Engineer: The target is a ParE-like toxin domain protein from a bacterial type II toxin-antitoxin system.

Its sequence is: MTRIAEVIQAPVFEKQKKKLHKQDIKNLDTAVRTIINNPVAGDMKKGDLQGIRVYKYKSNDRQILLAYKVSDSTLFLYAFGSHENFYRDLKKYLQK

The starting minibinder is: NFMSEDERILFSFMLKFVKENMGEDILKKLLSLDKEELERRFAEKSSDLLREFKEAIESGEEDEEEIDELMAKFMIFAGEFTGEMLKNQ

A model of the two together, with the target as the first chain:
Amino acid sequence: MTRIAEVIQAPVFEKQKKKLHKQDIKNLDTAVRTIINNPVAGDMKKGDLQGIRVYKYKSNDRQILLAYKVSDSTLFLYAFGSHENFYRDLKKYLQK
Amino acid sequence: NFMSEDERILFSFMLKFVKENMGEDILKKLLSLDKEELERRFAEKSSDLLREFKEAIESGEEDEEEIDELMAKFMIFAGEFTGEMLKNQ
């Protein structure tokens, strides 16, 4: 089991976090702590050459996806966000 | 003209993501760039992601984990693209 020794936030992740209200920040921090304690908590598909994992958690009745990667002992936090209606709406427009 | 109809659709979804997740000020900075260069770079960089979305939609993909993976790729792309375009601004 990899022990996380360093956490690096991508610039976009930092900007997203700054926009969150206090409770959402607490929920995000809890998700990050969960990942630090169990770096394989997020799902990764076989064949994903980039090693990106997705951890899902709830915040204010919304499901949040947190994209991250672990390399050696470093946790890289890339981005997070809700996907509610996004795929359905994108599918609607692309199918026409 | 530098984007197909499908590329323009994905571009507008990226702008919405940026507004909702990174803020209005970041969106305004992105839109203040040279429009043709912004669109050209987006079309160039988004081609693989757009293909993946179109393939998933055509195949009728409904597996939650597959959709979540596509969403994660989109979020990472949107953040990296926005950051790259604004790096020297």
């Amino acid at each position: 089991m990899t022990r996380i020794a360093e956490v690096i936030q991508a610039p976009v992740f930092e900007k997203q976090k700054k926009k969150l209200h206090k409770q959402d920040i607490k929920n995000l921090d809890t998700a990050v702590r969960t990942i630090i304690n169990n770096p394989v908590a997020g799902d990764m598909k076989k064949g994903d050459l980039q090693g990106i994992r997705v951890y899902k958690y709830k915040s204010n009745d919304r499901q949040i996806l947190l994209a991250y990667k672990v390399s050696d002992s470093t946790l890289f936090l890339y981005a997070f966000g809700s996907h509610e209606n996004f795929y359905r709406d994108l599918k609607k427009y692309l199918q026409k | 003209n530098f984007m197909s109809e499908d590329e323009r659709i994905l571009f507008s979804f990226m702008l919405k993501f940026v507004k909702e997740n990174m803020g209005e000020d970041i969106l305004k900075k992105l839109l203040s760039l040279d429009k043709e260069e912004l669109e050209r770079r987006f079309a160039e960089k988004s081609s693989d992601l757009l293909r993946e979305f179109k393939e998933a939609i055509e195949s009728g993909e409904e597996d939650e984990e597959e959709i979540d993976e596509l969403m994660a790729k989109f979020m990472i792309f949107a953040g990296e693209f926005t950051g790259e375009m604004l790096k020297n601004q």

Analyst: All structures and binding outcomes here are predicted by a model, and none is measured.

Engineer: The first step makes two swaps in the binder, N21D in helix 1 and E64I in helix 4. What happens?

Analyst: Predicted affinity holds about level, so the start remains the working design. Asp21 rests against target Gln16, which Asn21 only grazes, while Ile64 gives up a salt bridge to target Lys56. The two effects may offset each other, or both may be small.

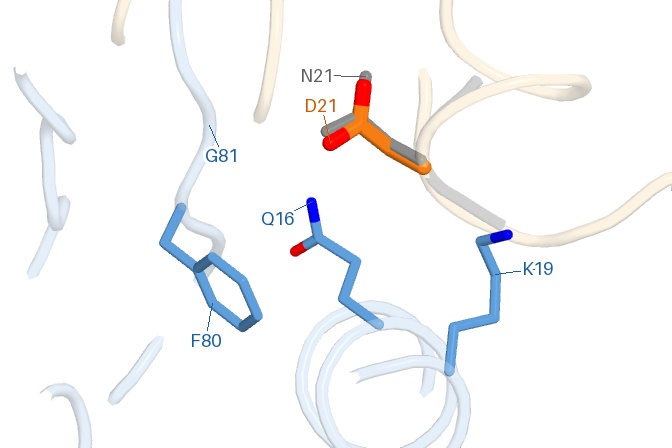
N21D near target Gln16, Lys19 and Phe80, with the old side chain gray, the new one orange and target residues blue. Here and below, any dashes link polar atoms that lie close in one sampled model; the description keeps to bonds found in a majority of the models.

Engineer: What about F53Y in helix 3 with K73F in helix 4?

Analyst: The pair comes out ahead in the prediction and is kept. The binder shifts, and Tyr53 lies against target Leu90 and Leu94, where Phe53 meets Phe86, Tyr87 and Leu90. Phe73 brushes target Leu49, replacing a lysine with no steady partner, and binder Phe17 reaches target Phe86. The gain may come from the overall reseating, and neither swap can be credited alone.

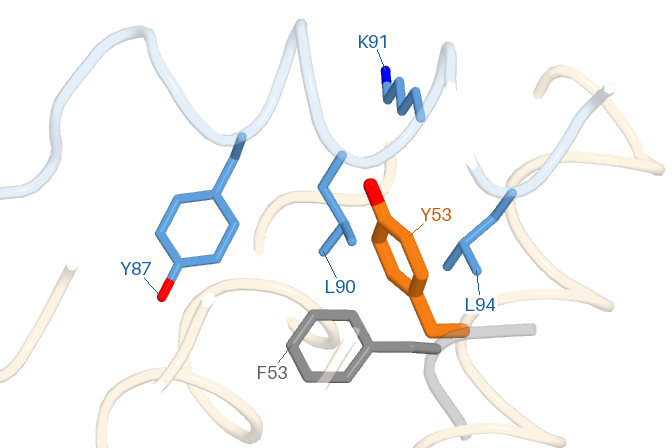
F53Y near target Tyr87, Leu90 and Leu94, with the old binder laid onto the new pose.

Engineer: And Y53F together with M75I in helix 4?

Analyst: Predicted affinity falls sharply, and both are dropped. Position 53 still touches target Leu90 and Leu94, and position 75 still touches target Ala79 and Phe80, so these contacts explain little. Isoleucine branches close to the backbone and may fit less well than flexible methionine.

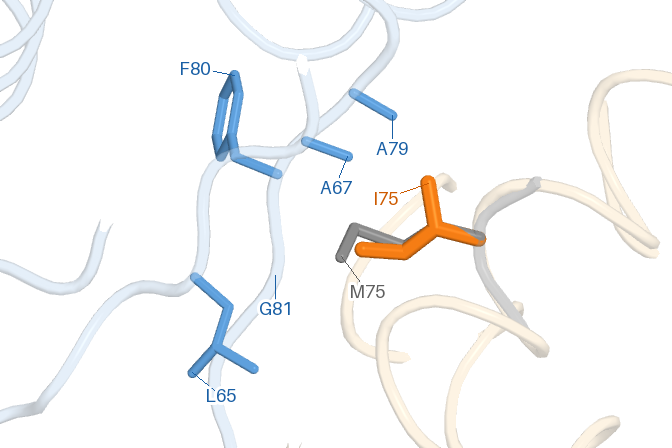
M75I near target Leu65, Ala79 and Phe80.

Engineer: How does M75I fare with D63E, in the loop before helix 4?

Analyst: It comes out far behind in the prediction, leaving the working design unchanged. Glu63 preserves the salt bridge to target Lys91, and Ile75 stays against target Ala79 and Phe80. A second large loss, this time beside a conservative swap, casts suspicion on Ile75.

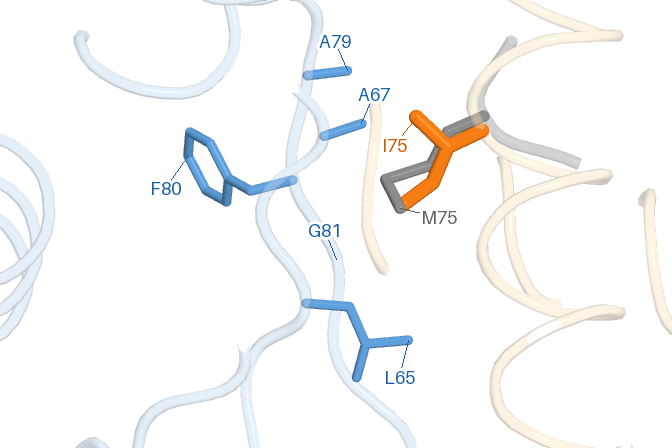
M75I beside target Ala67, Ala79 and Phe80.

Engineer: Suppose Y53F comes with F74Y and I76Y in helix 4.

Analyst: Predicted affinity falls, so none is kept. Phe53 retains the same target leucines, Tyr74 gains a contact with target Phe86, and Tyr76 adds target Ile52 to Leu49 and Tyr78. However, binder Asp6 and Ile9 lose target Leu94, and binder Leu10 loses target Leu90. Extra bulk on helix 4 may ease helix 1 away.

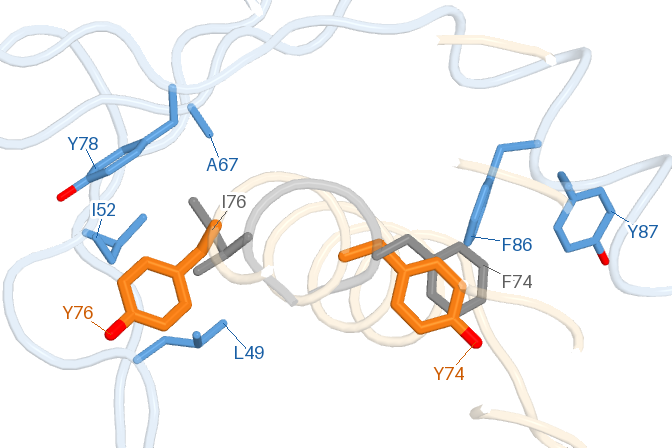
I76Y and F74Y among target Leu49, Ile52, Tyr78 and Phe86.

Engineer: What do I67E and M75I, both in helix 4, do?

Analyst: They come out far behind in the prediction and are discarded. Ile67 touches target His83 and Tyr87, whereas Glu67 keeps only Tyr87 and brings a charge to a nonpolar contact. Ile75 keeps methionine's neighbors, but binder Ile76 loses target Tyr78. Either swap could contribute.

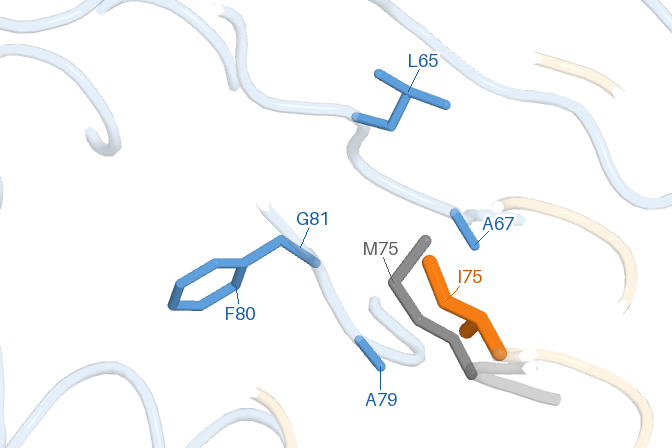
M75I with target Ala79, Phe80 and Gly81.

Engineer: Next are M22R in helix 1 and L50R in helix 3.

Analyst: Predicted affinity falls steeply, and the working design stands. Before the swaps, Met22 sits against target Val12 and Leu50 against target Leu94. Afterward the binder cannot be placed reliably, so the new contacts are unknown. Putting charges against two hydrophobic spots is a plausible cause.

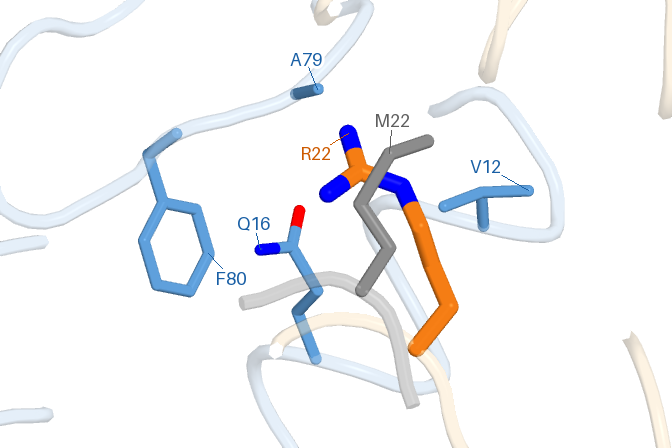
M22R near target Val12, Gln16 and Phe80.

Engineer: How about L10F and M14Y in helix 1, plus E69F in helix 4?

Analyst: Predicted affinity rises, and all three join the working design. Glu69 forms a salt bridge with target Lys45, while Phe69 spreads across target Asp43, Met44, Lys45 and Val54. A ring can cover the carbon portions even of charged residues, which may be worth more than an exposed ion pair. Phe10 keeps target Leu90, and position 14 has no steady contact either way. The binder also shifts, bringing Tyr53 onto target Phe86 and Tyr87, so Phe69 is only a likely contributor.

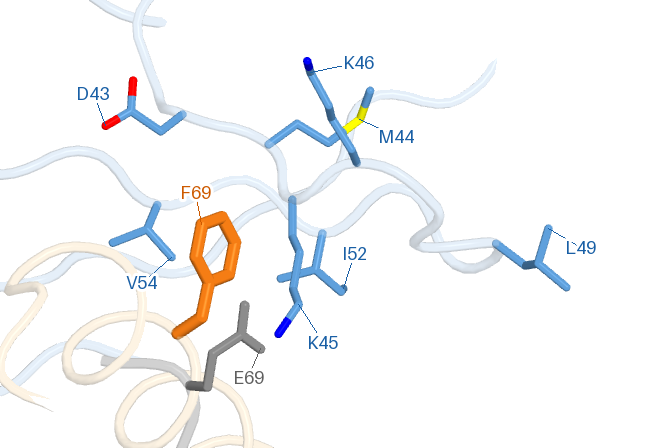
E69F beside target Asp43, Met44, Lys45 and Val54.

Engineer: What follows from M22W in helix 1 and E65R in helix 4?

Analyst: The prediction is essentially unchanged, and neither is adopted. Trp22 keeps target Val12 and adds a hydrogen bond to target Gln16. Arg65 turns a like-charge approach to target Asp43 into a salt bridge. Both look helpful, but polar contacts compete with water and may yield little net gain.

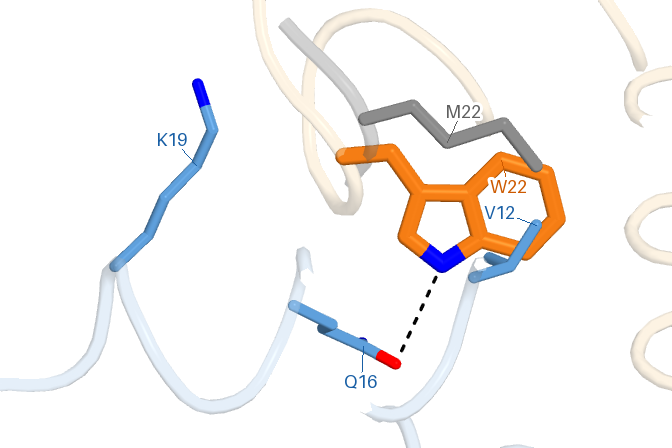
M22W near target Val12, Gln16 and Lys19.

Engineer: And F13Y and M22V in helix 1, with A56G in helix 3?

Analyst: This step comes out behind in the prediction and is set aside. Tyr13 touches the same target residues as Phe13: Phe86, Asp89, Leu90 and Tyr93. Val22 still meets target Val12, but Gly56 loses a backbone hydrogen bond to target Tyr87. The cost could lie in burying a hydroxyl, shortening residue 22 or loosening a helix with glycine.

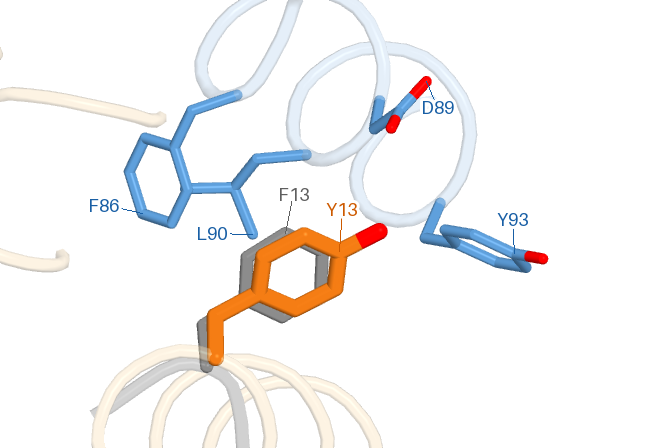
F13Y among target Phe86, Asp89, Leu90 and Tyr93.

Engineer: What do I67E and M75I do on the current working design?

Analyst: Predicted affinity again falls a long way, so Ile67 and Met75 stay. Glu67 keeps target Tyr87, and Ile75 even adds target Ala79 to Phe80 and Gly81, which leaves the loss unexplained by their contacts. Every step containing M75I has fared much worse, suggesting that shape matters here, although that swap never appears alone.

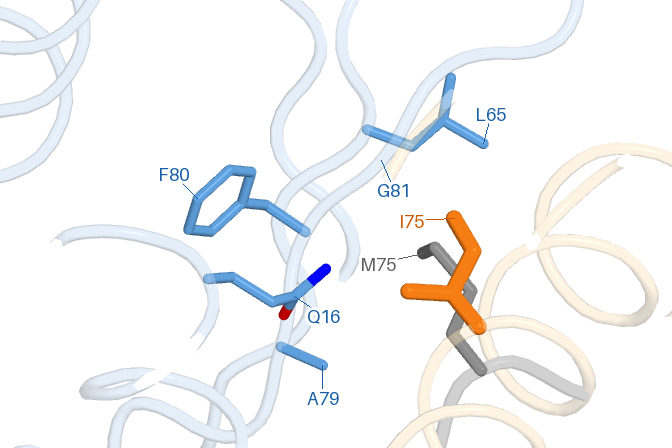
M75I near target Leu65, Ala79, Phe80 and Gly81.

Engineer: Take I9P in helix 1 with F69R in helix 4.

Analyst: That lands far behind in the prediction and is not kept. Ile9 nestles against target Tyr93 and Leu94, which Pro9 hardly reaches, and proline may also distort the helix. Arg69 meets target Lys45 and Lys46 but loses Asp43, Met44 and Val54, so broad ring packing gives way to a positive charge beside lysines. Both changes could hurt.

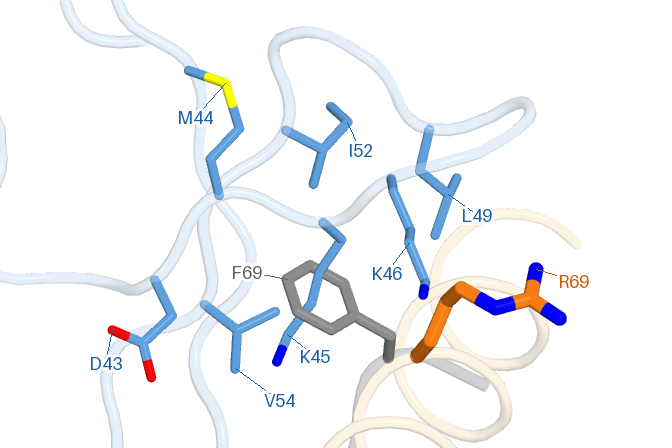
F69R near target Met44, Lys45, Lys46 and Val54.

Engineer: What about D6T in helix 1 and M71L in helix 4?

Analyst: It is roughly a tie in the prediction, and the working design stays. Thr6 touches target Leu94 as Asp6 does. Leu71 keeps target Leu65 and His83 but loses methionine's reach to Phe86. In this pairing, another medium-sized hydrophobic residue seems tolerable at 71.

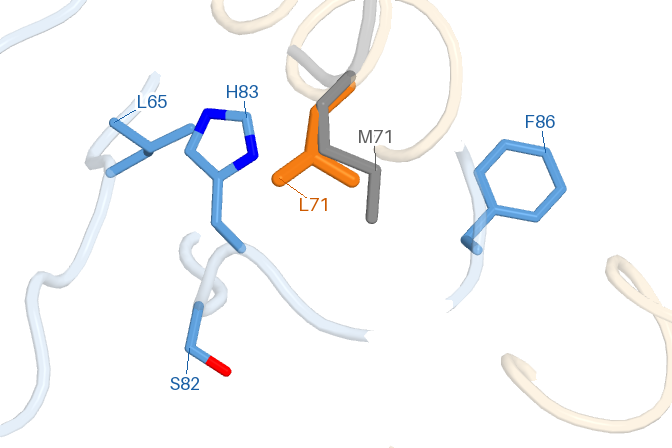
M71L beside target Leu65, His83 and Phe86.

Engineer: And D6Y with A72D in helix 4?

Analyst: Predicted affinity falls heavily, and both are rejected. No dependable binding arrangement emerges. In the working design, Asp6 touches target Leu94, and Ala72 lies just within reach of target Val54 and Ala67. Aspartate at 72 would probably bury a charge against nonpolar surface, though the bulk of Tyr6 may also matter.

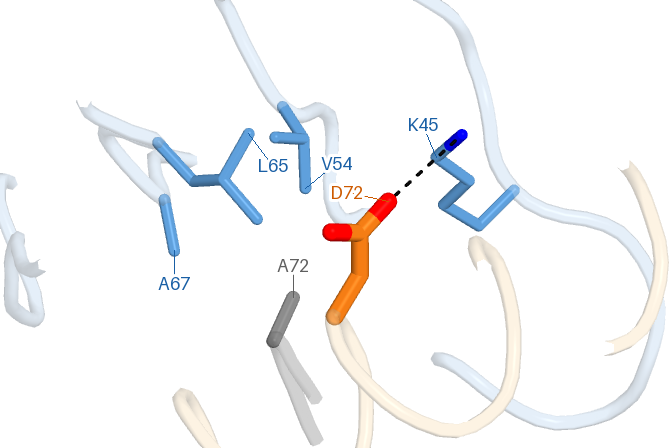
A72D near target Val54, Leu65 and Ala67.

Engineer: How do F13Y and M22H, both in helix 1, compare?

Analyst: They come out behind in the prediction and are left out. Tyr13 again keeps phenylalanine's neighbors. His22 retains target Val12 and adds target Gln16 and a backbone hydrogen bond to target Lys19. Two losses with Tyr13 suggest that its hydroxyl suits this largely hydrophobic patch poorly, but both steps also replace Met22.

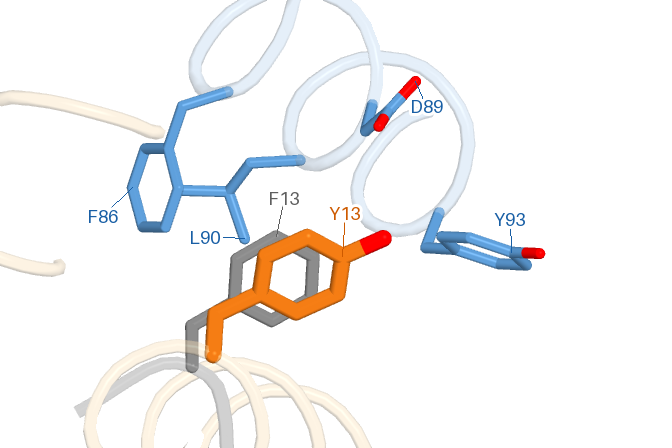
F13Y with target Phe86, Asp89, Leu90 and Tyr93.

Engineer: What happens with I9F in helix 1 and F69P in helix 4?

Analyst: There is a large fall in predicted affinity, so neither carries forward. Phe9 keeps target Tyr93 but trades Leu94 for Leu90, and binder Phe13 loses target Asp89 and Tyr93, perhaps through crowding. Pro69 retains only target Lys45 from the patch the ring covers, and it may kink helix 4.

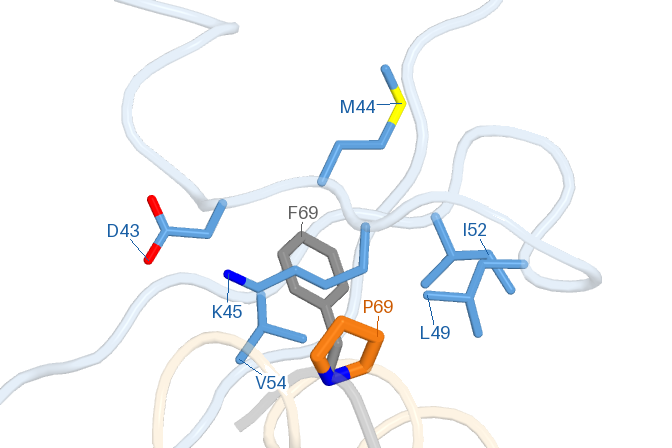
F69P near target Asp43, Met44, Lys45 and Val54.

Engineer: And D6S in helix 1 with E66T in helix 4?

Analyst: Predicted affinity rises, and both enter the working design. Ser6 only skims target Leu94, where Asp6 makes fuller contact, and Thr66 gives up a salt bridge to target Lys45, so the local contacts do not explain the gain. It may be indirect: binder Leu50 now meets target Leu94, and binder Glu62 forms a hydrogen bond to target Tyr87.

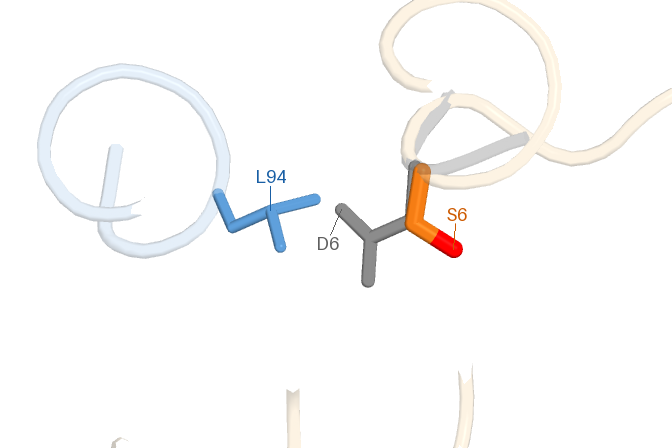
D6S beside target Leu94.

Engineer: Which design is best overall?

Analyst: The one carrying D6S, L10F, M14Y, F53Y, E66T, E69F and K73F. It comes out far ahead of the start in the prediction, with a confidently modelled interface.

Its sequence is: NFMSESERIFFSFYLKFVKENMGEDILKKLLSLDKEELERRFAEKSSDLLREYKEAIESGEEDEETIDFLMAFFMIFAGEFTGEMLKNQ

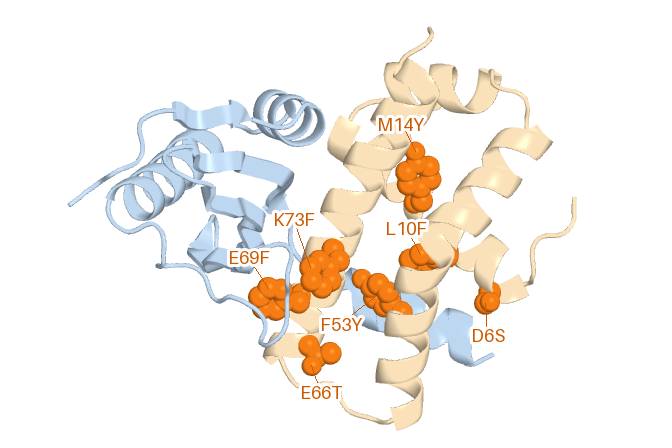
The final complex, with the target pale blue, the binder pale orange and side chains that differ from the start as orange spheres.

Engineer: So what does this target want from a binder?

Analyst: The predictions favor hydrophobic and aromatic coverage of the target helix running from Phe86 to Leu94. Binder Ile9, Phe10 and Phe13 supply it from helix 1, and Leu50, Tyr53 and Ile57 from helix 3. Binder Phe17 and Met22 cover target Val12.

On binder helix 4, they favor a ring at 69 over the target loop around Lys45, with Phe73 alongside, and a medium hydrophobic residue at 71 against target Leu65. Alanine stays at 72, flexible methionine at 75 against target Ala79 and Phe80, and isoleucine at 76 against target Ile52, Ala67 and Tyr78. Around this core, binder Glu64 and Asp68 pair with target Lys56, and binder Glu62 with target Lys91.

Since the swaps come in groups, what to avoid is inferred: isoleucine at binder position 75, tyrosine at 13, proline within the contact helices, and new charges at 22, 50, 67, 69 or 72. The predictions favor preserving the nonpolar fit, and an added salt bridge or hydrogen bond does not reliably improve on it.